The binder, an antibody Fv, covered a highly charged surface of bacterial 8-oxo-dGTP diphosphatase, where helices, a strand and neighboring loops presented many glutamates among a few lysines and arginines.

Target sequence: MIEYTQRKNEMKRNVNIIVVFNQNKSKVLMCKRKKAPFKGLYNFVGGKIEPNEDHLQAAYRELAEETNISKTDIELIHFMDFTYYLDDTLLETYIGTLSTNVDIHGEENQLAWIKLTDDFKDLNRFAGNGNIYHILKEISLMMPF

Starting design: VH: QVQLQESGPGLVKPSETLSLTCTVSGFPVIDYDLHWVRQAPGKGLEWLGVIFNDGKTVYNTPFTSRLTISVDTSKNQFSLKLSSVTAADTAVYYCARKLKRYLLHWGQGTLVTVSS VL: EIVLTQSPDFQSVTPKEKVTITCRASQSVDDDLHWYQQKPDQSPKLLIKHGDDLESGIPSRFSGSGSGTDFTLTINSLEAEDAATYYCQQYDDFPVTFGQGTKLEIK

Predicted complex (target, then binder):
Amino acid sequence: MIEYTQRKNEMKRNVNIIVVFNQNKSKVLMCKRKKAPFKGLYNFVGGKIEPNEDHLQAAYRELAEETNISKTDIELIHFMDFTYYLDDTLLETYIGTLSTNVDIHGEENQLAWIKLTDDFKDLNRFAGNGNIYHILKEISLMMPF
Amino acid sequence: QVQLQESGPGLVKPSETLSLTCTVSGFPVIDYDLHWVRQAPGKGLEWLGVIFNDGKTVYNTPFTSRLTISVDTSKNQFSLKLSSVTAADTAVYYCARKLKRYLLHWGQGTLVTVSS
Amino acid sequence: EIVLTQSPDFQSVTPKEKVTITCRASQSVDDDLHWYQQKPDQSPKLLIKHGDDLESGIPSRFSGSGSGTDFTLTINSLEAEDAATYYCQQYDDFPVTFGQGTKLEIK
């Protein structure tokens, strides 16, 4: 589990990420950030969980909003939570594999399928200061492919 | 192509229930949070409520006792019912789809007049 | 409830000039503030999302700035078709709220 330090006066935040594999599990879906920090770098799909929102449904909602992937096209599994006490942040990680090829596009961010053989430690391409590599490593260790 | 369209009676008598349907195409209602917004003639926009992608609802405070928002997944529609209407409920009613934190896709709006 | 106060309520402007509209929130909304344009007898149309992100298909003469409590919508070199009412809207907390609106007219 990776922990980040944030300013002490920030409120607790509930966020999610959704790690989507293509049908044959050779690639992972990512989006290119439009704003700093990490402008132009790839990140997982995700967003803020709204107050009083069911957390699994928030993951399906973020996925649909960012990618046009319907909850009927994928089954999401709650994989792991990361609690960053100094940052007052809860990060929930969901994973899923597309059951069929679907037309994918987003309203806010550019989407790309990234080969799982890529170098996810390359900080010139991937956001999160190494978190993307770590999360993919955890998934590979804990889930059979 | 994403499209939303409001439908329902344009005239409702005081004390009766205003009932509107939003028919959508281009996306399944089960995947998104869906909103109702209204605008009294010559006035600003007033948010009424949302139905989440799991069927739960949040209503604006003045409407909590009178407003029901619901979804019909088989028809790909969502609906608004506002009970015990008065002349103050005369407005153009809009349905809208939220993306992230903003309302991107709006219906054309339908005027509902509350009059005896 | 988060109150959004726009300024001015009304402005009559000359074509080609720069227009600035402000929106002040009663508490911080981070970047969850969005701008809409509404022409007579039309539904609202999203212009700017997240304070400064221009929506696809919106002319580049529109821009947004600000975060927290103070936000600005700018129209550089006003065109005749920009005559409309403009609204800010926050989604930081329920209930969702809109500013009271700013009506722009062309002289």

None of these binders was made or assayed, so all structures and binding effects were computed. HC and LC mark the binder's heavy and light chains, and residues without a prefix belong to the target. Numbering is sequential along each chain.

The first mutant combined HC L99K and LC Y91N. The leucine, in CDR-H3, had rested against E65 and E107, and the tyrosine, in CDR-L3, against E50. This variant was predicted to be a severely compromised binder. No reliable binding pose emerged. Lost packing may have been responsible, but the two swaps could not be separated.

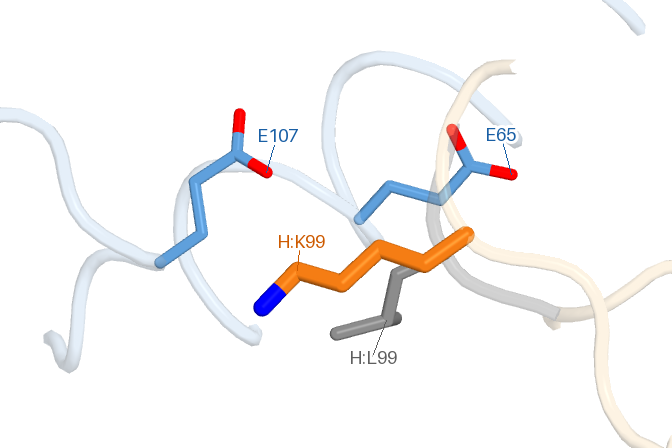
HC L99K is shown with the old side chain gray, the new one orange, and target E65 and E107 blue. These views use one predicted model apiece and draw its polar contacts as dashes; the description keeps to bonds found in a majority of the models.

HC D31S shortened a CDR-H1 aspartate that had touched A64 and hydrogen-bonded to S70 and the K71 backbone. When it was modeled, the complex was greatly destabilized. The binder could not be placed with confidence, perhaps because serine was too short to keep those bonds.

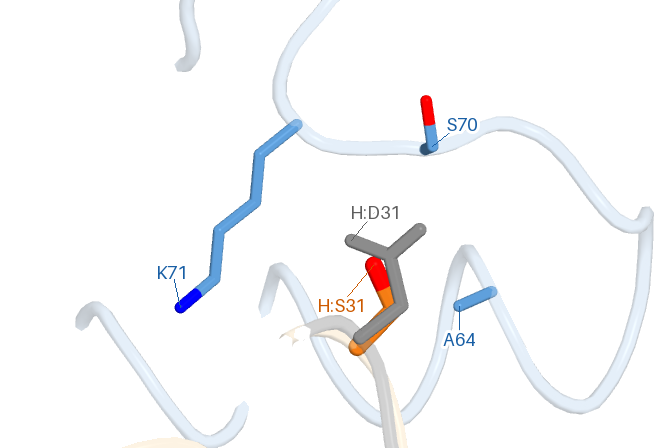
HC D31S is shown with target A64, S70 and K71.

HC K100Y replaced a CDR-H3 lysine that had formed salt bridges with E62 and E66 and hydrogen bonds with E65 and the G46 backbone. The swap left the predicted hold on the target looser. Tyrosine hydrogen-bonded to E65 and lay against E65, E66 and E108, but a neutral ring apparently could not make up for a positive charge between two carboxylates.

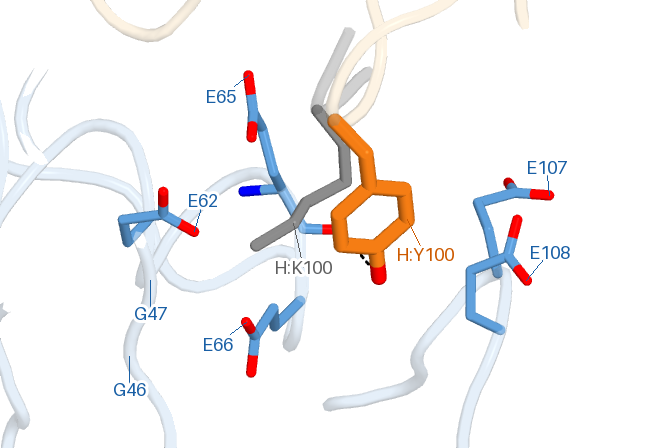
HC K100Y is shown with target residues including G46, E62, E65, E66 and E108.

HC K98W, also in CDR-H3, removed a lysine that had paired with E50 and E65 while sitting near the positive R61. Next to the best design so far, still the starting one, this mutant was predicted to bind far worse. It yielded no dependable pose, suggesting that the bulky indole fitted poorly among these charged residues.

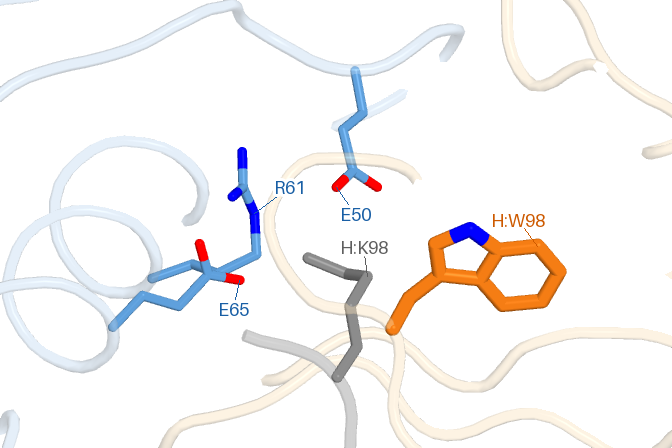
HC K98W is shown with target E50, R61 and E65.

HC V58I in CDR-H2 and LC D93N in CDR-L3 changed residues that had no lasting contact with the target. The computed consequence for binding was essentially nil. Neither new side chain engaged the target, and the salt bridge from HC K98 to E50 disappeared without evident cost.

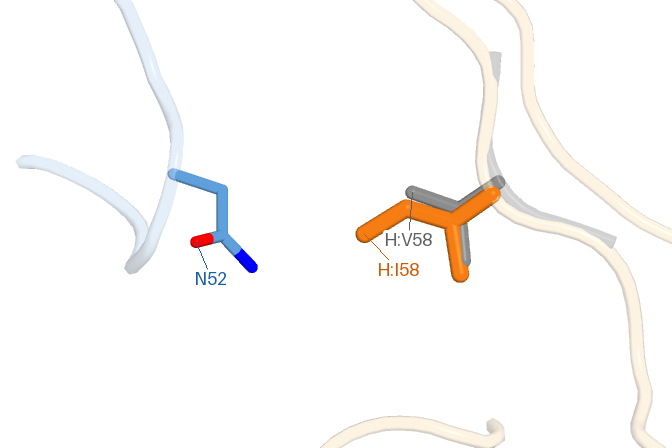
HC V58I is shown with target N52.

HC F52M altered a CDR-H2 ring that had grazed E50, while LC V96I altered a CDR-L3 residue with no steady partner. The mutant behaved in the model much like the best design so far. Methionine also just brushed E50 and isoleucine stayed out of contact, so the interface probably changed little.

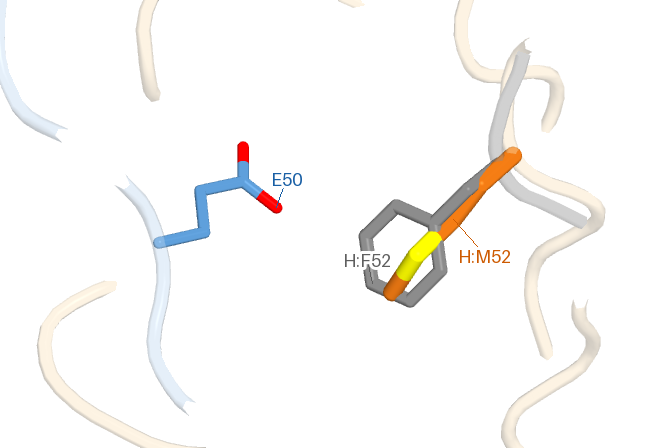
HC F52M is shown with target E50.

HC D33K came with HC F52W. The CDR-H1 aspartate had formed a salt bridge with R61 but lay close to the like charges of E50, E53 and E65; the phenylalanine had skimmed E50. When the pair was modeled, the complex was strongly destabilized, with no trustworthy pose. Lysine may have repelled R61, or tryptophan may have crowded the interface.

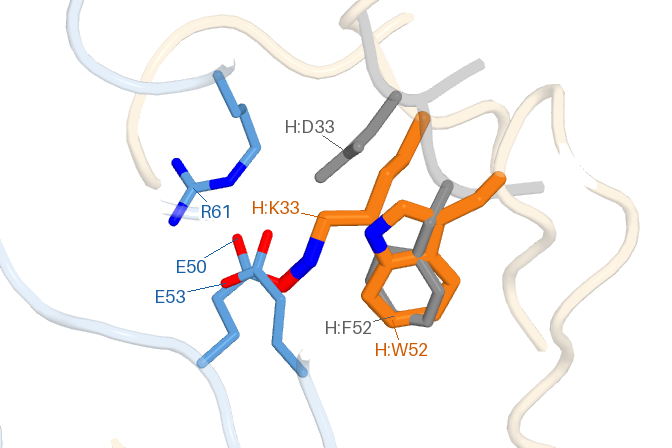
HC D33K and HC F52W are shown with target E50, E53 and R61.

HC K98S put a small, neutral residue in place of the lysine between E50, E65 and R61. It left the predicted hold far tighter and was carried forward. Serine scarcely reached E65, but new packing appeared between HC K100 and E62, HC R101 and E50, and LC F94 and P51. Removing bulk and charge near R61 may have let these residues settle, outweighing the lost salt bridges.

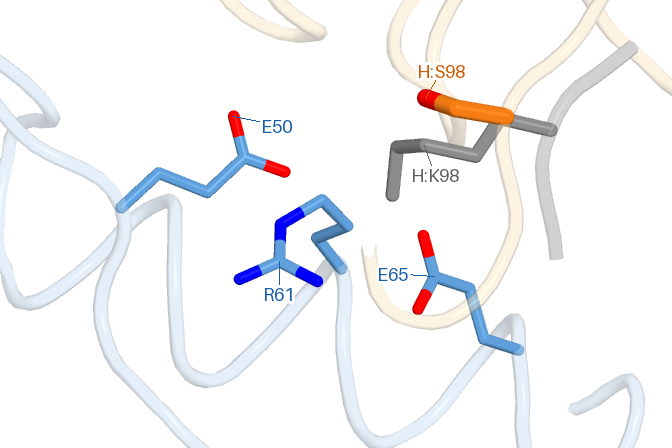
HC K98S is shown with target E50, R61 and E65.

HC L99Q replaced the leucine lying against E65 with a polar side chain. Next to the best design so far, it was predicted to bind worse. Glutamine kept the packing and hydrogen-bonded to the E65 backbone, while HC R97 and HC H105 gained bonds to E107. These added contacts did not explain the loss.

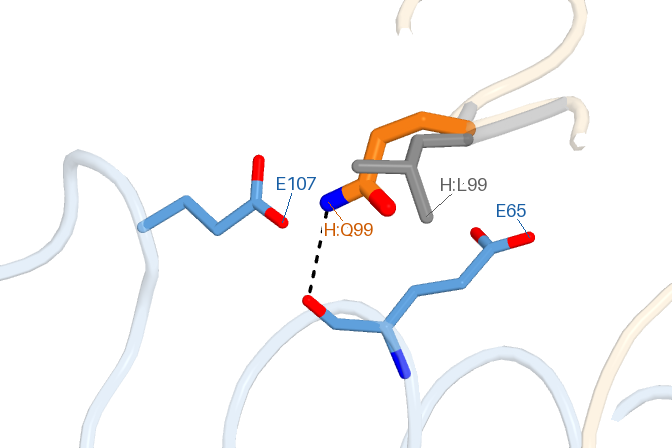
HC L99Q is shown with target E65 and E107.

HC R101D reversed the charge of a CDR-H3 arginine that had leaned on K48 and E50, and LC D93L replaced an aspartate at the edge of P51. The predicted result was a large loss of binding. No convincing pose remained. A carboxylate facing E50 was a plausible cause, although neither swap was tried alone.

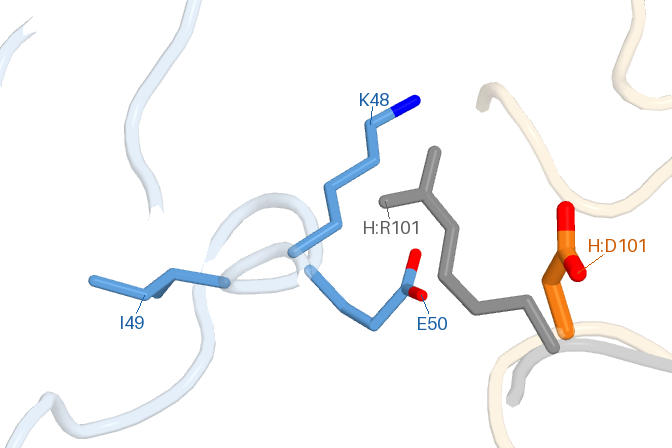
HC R101D is shown with target K48, I49 and E50.

HC P28L changed a CDR-H1 proline with no regular target contact, and HC D54S a CDR-H2 aspartate resting on Q57. This variant was predicted to be an improved binder, and both swaps were kept. Leucine lightly touched S70 and T72, and serine stayed against Q57, while packing on A64 and P51 was lost elsewhere. Shedding a negative charge near an acidic surface may have helped, but the contacts gave no clear answer.

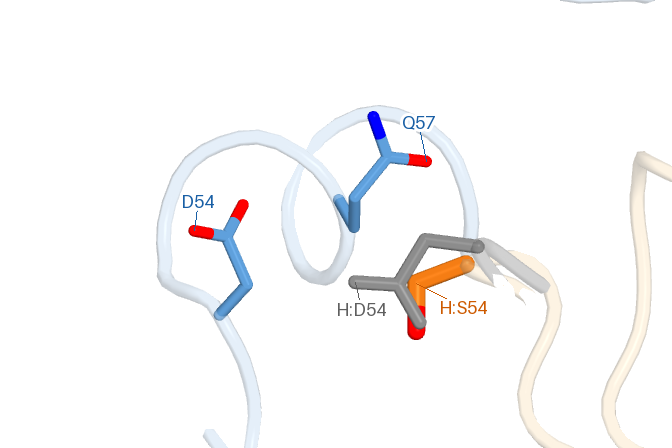
HC D54S is shown with the target's own D54 and Q57.

HC D33N neutralized the aspartate that had bridged to R61 beside E50 and E53, and LC D32E lengthened a CDR-L1 aspartate that by then hardly reached K48. When they were modeled, the complex was stabilized, and both joined the best design so far. Asparagine hydrogen-bonded to E50 and E53 while touching R61, and glutamate formed a salt bridge with K48. HC F52, HC K56 and HC V58 also closed onto N52. Relieved repulsion and longer reach could each have contributed.

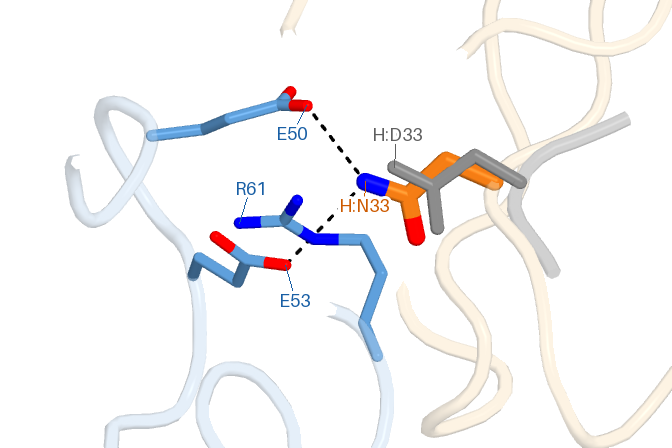
HC D33N is shown with target E50, E53 and R61.

HC F52Y added a hydroxyl to the ring now lying on N52 and E53, and HC S98K restored lysine where serine had grazed E65. Together they left the predicted hold about as it was, and neither was kept. Tyrosine bonded to the P51 backbone, and lysine regained its salt bridges, still close to R61, but HC V58, HC K100 and HC R101 lost packing. Gains and losses may have canceled, so the cost of this lysine seemed to depend on its neighbors.

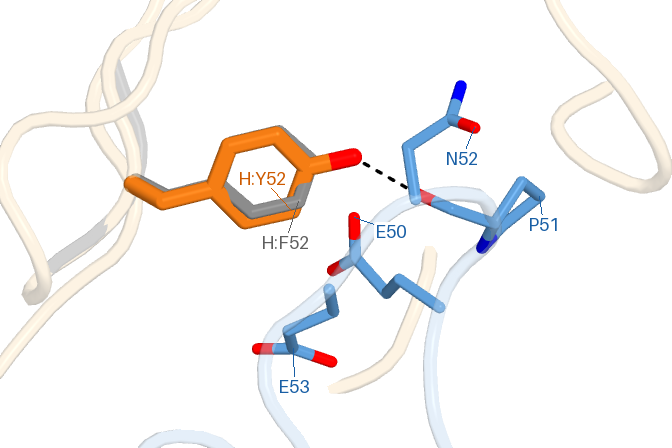
HC F52Y is shown with target E50, P51, N52 and E53.

LC K49H replaced a framework lysine that had paired with E108. Next to the best design so far, the mutant was predicted to bind about equally well, and it was not retained. Histidine made no steady contact, but a new salt bridge from LC D53 to K35 may have compensated.

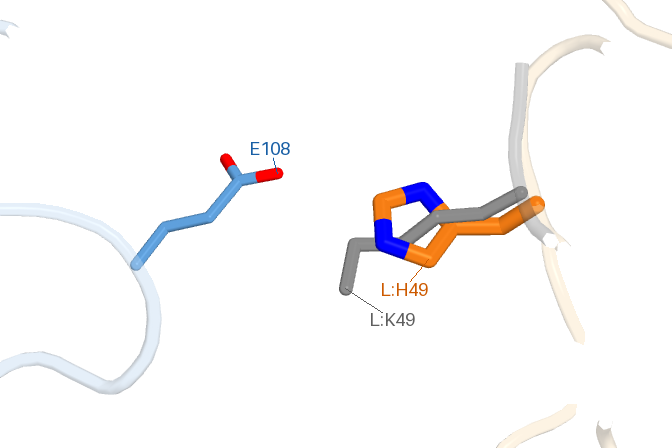
LC K49H is shown with target E108.

HC F52I removed the ring against N52 and E53, and HC S98D replaced the serine near E65 with an acid. The computed consequence for complex formation was a large loss. Isoleucine kept only the E53 contact, aspartate sat close to E50 and E65, and hydrogen bonds from HC N33 to E50 and E53 and from HC N53 to K71 vanished. Charge repulsion was a likely contributor, though losing the ring may also have mattered.

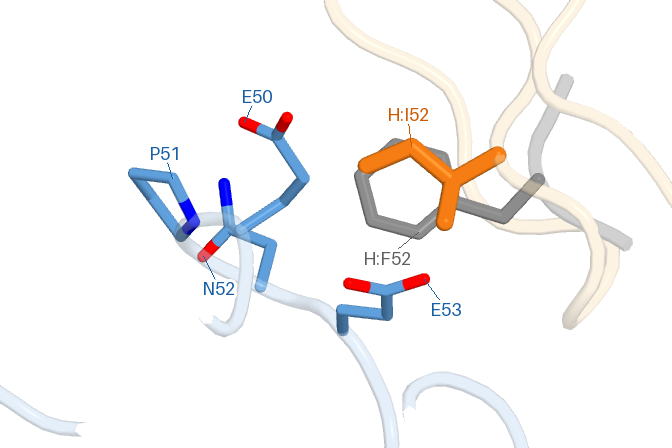
HC F52I is shown with target E50, P51, N52 and E53.

The best design overall carried HC P28L, HC D33N, HC D54S, HC K98S and LC D32E. It was predicted to bind far better than the start, with a confidently modeled interface.

Final design: VH: QVQLQESGPGLVKPSETLSLTCTVSGFLVIDYNLHWVRQAPGKGLEWLGVIFNSGKTVYNTPFTSRLTISVDTSKNQFSLKLSSVTAADTAVYYCARSLKRYLLHWGQGTLVTVSS VL: EIVLTQSPDFQSVTPKEKVTITCRASQSVDDELHWYQQKPDQSPKLLIKHGDDLESGIPSRFSGSGSGTDFTLTINSLEAEDAATYYCQQYDDFPVTFGQGTKLEIK

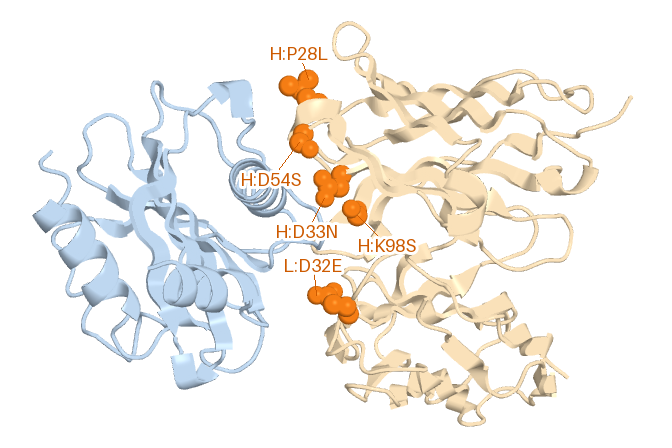
The whole final complex is shown with the target pale blue, the binder pale orange, and side chains that differ from the start as orange spheres.

The predictions favored matching charge locally. Lysine at HC 100 suited E62 and E66, while light-chain acids, including LC E32 and LC D52, suited K48 and K35. Where E50, E53 and E65 crowded around R61, the best design used neutral polar residues: a small serine at HC 98 and, on the evidence of a paired swap, asparagine at HC 33. Around these, it retained HC D31 for hydrogen bonds to S70 and K71, leucine at HC 99 against E65, a ring at HC 52 against N52 and E53, and HC R101 and LC Y91 against E50.

The predictions disfavored tryptophan at HC 98, serine at HC 31, a polar replacement at HC 99 and tyrosine at HC 100. Paired swaps also cautioned, less conclusively, against acids at HC 98 or HC 101 near E50 and against lysine at HC 33 near R61.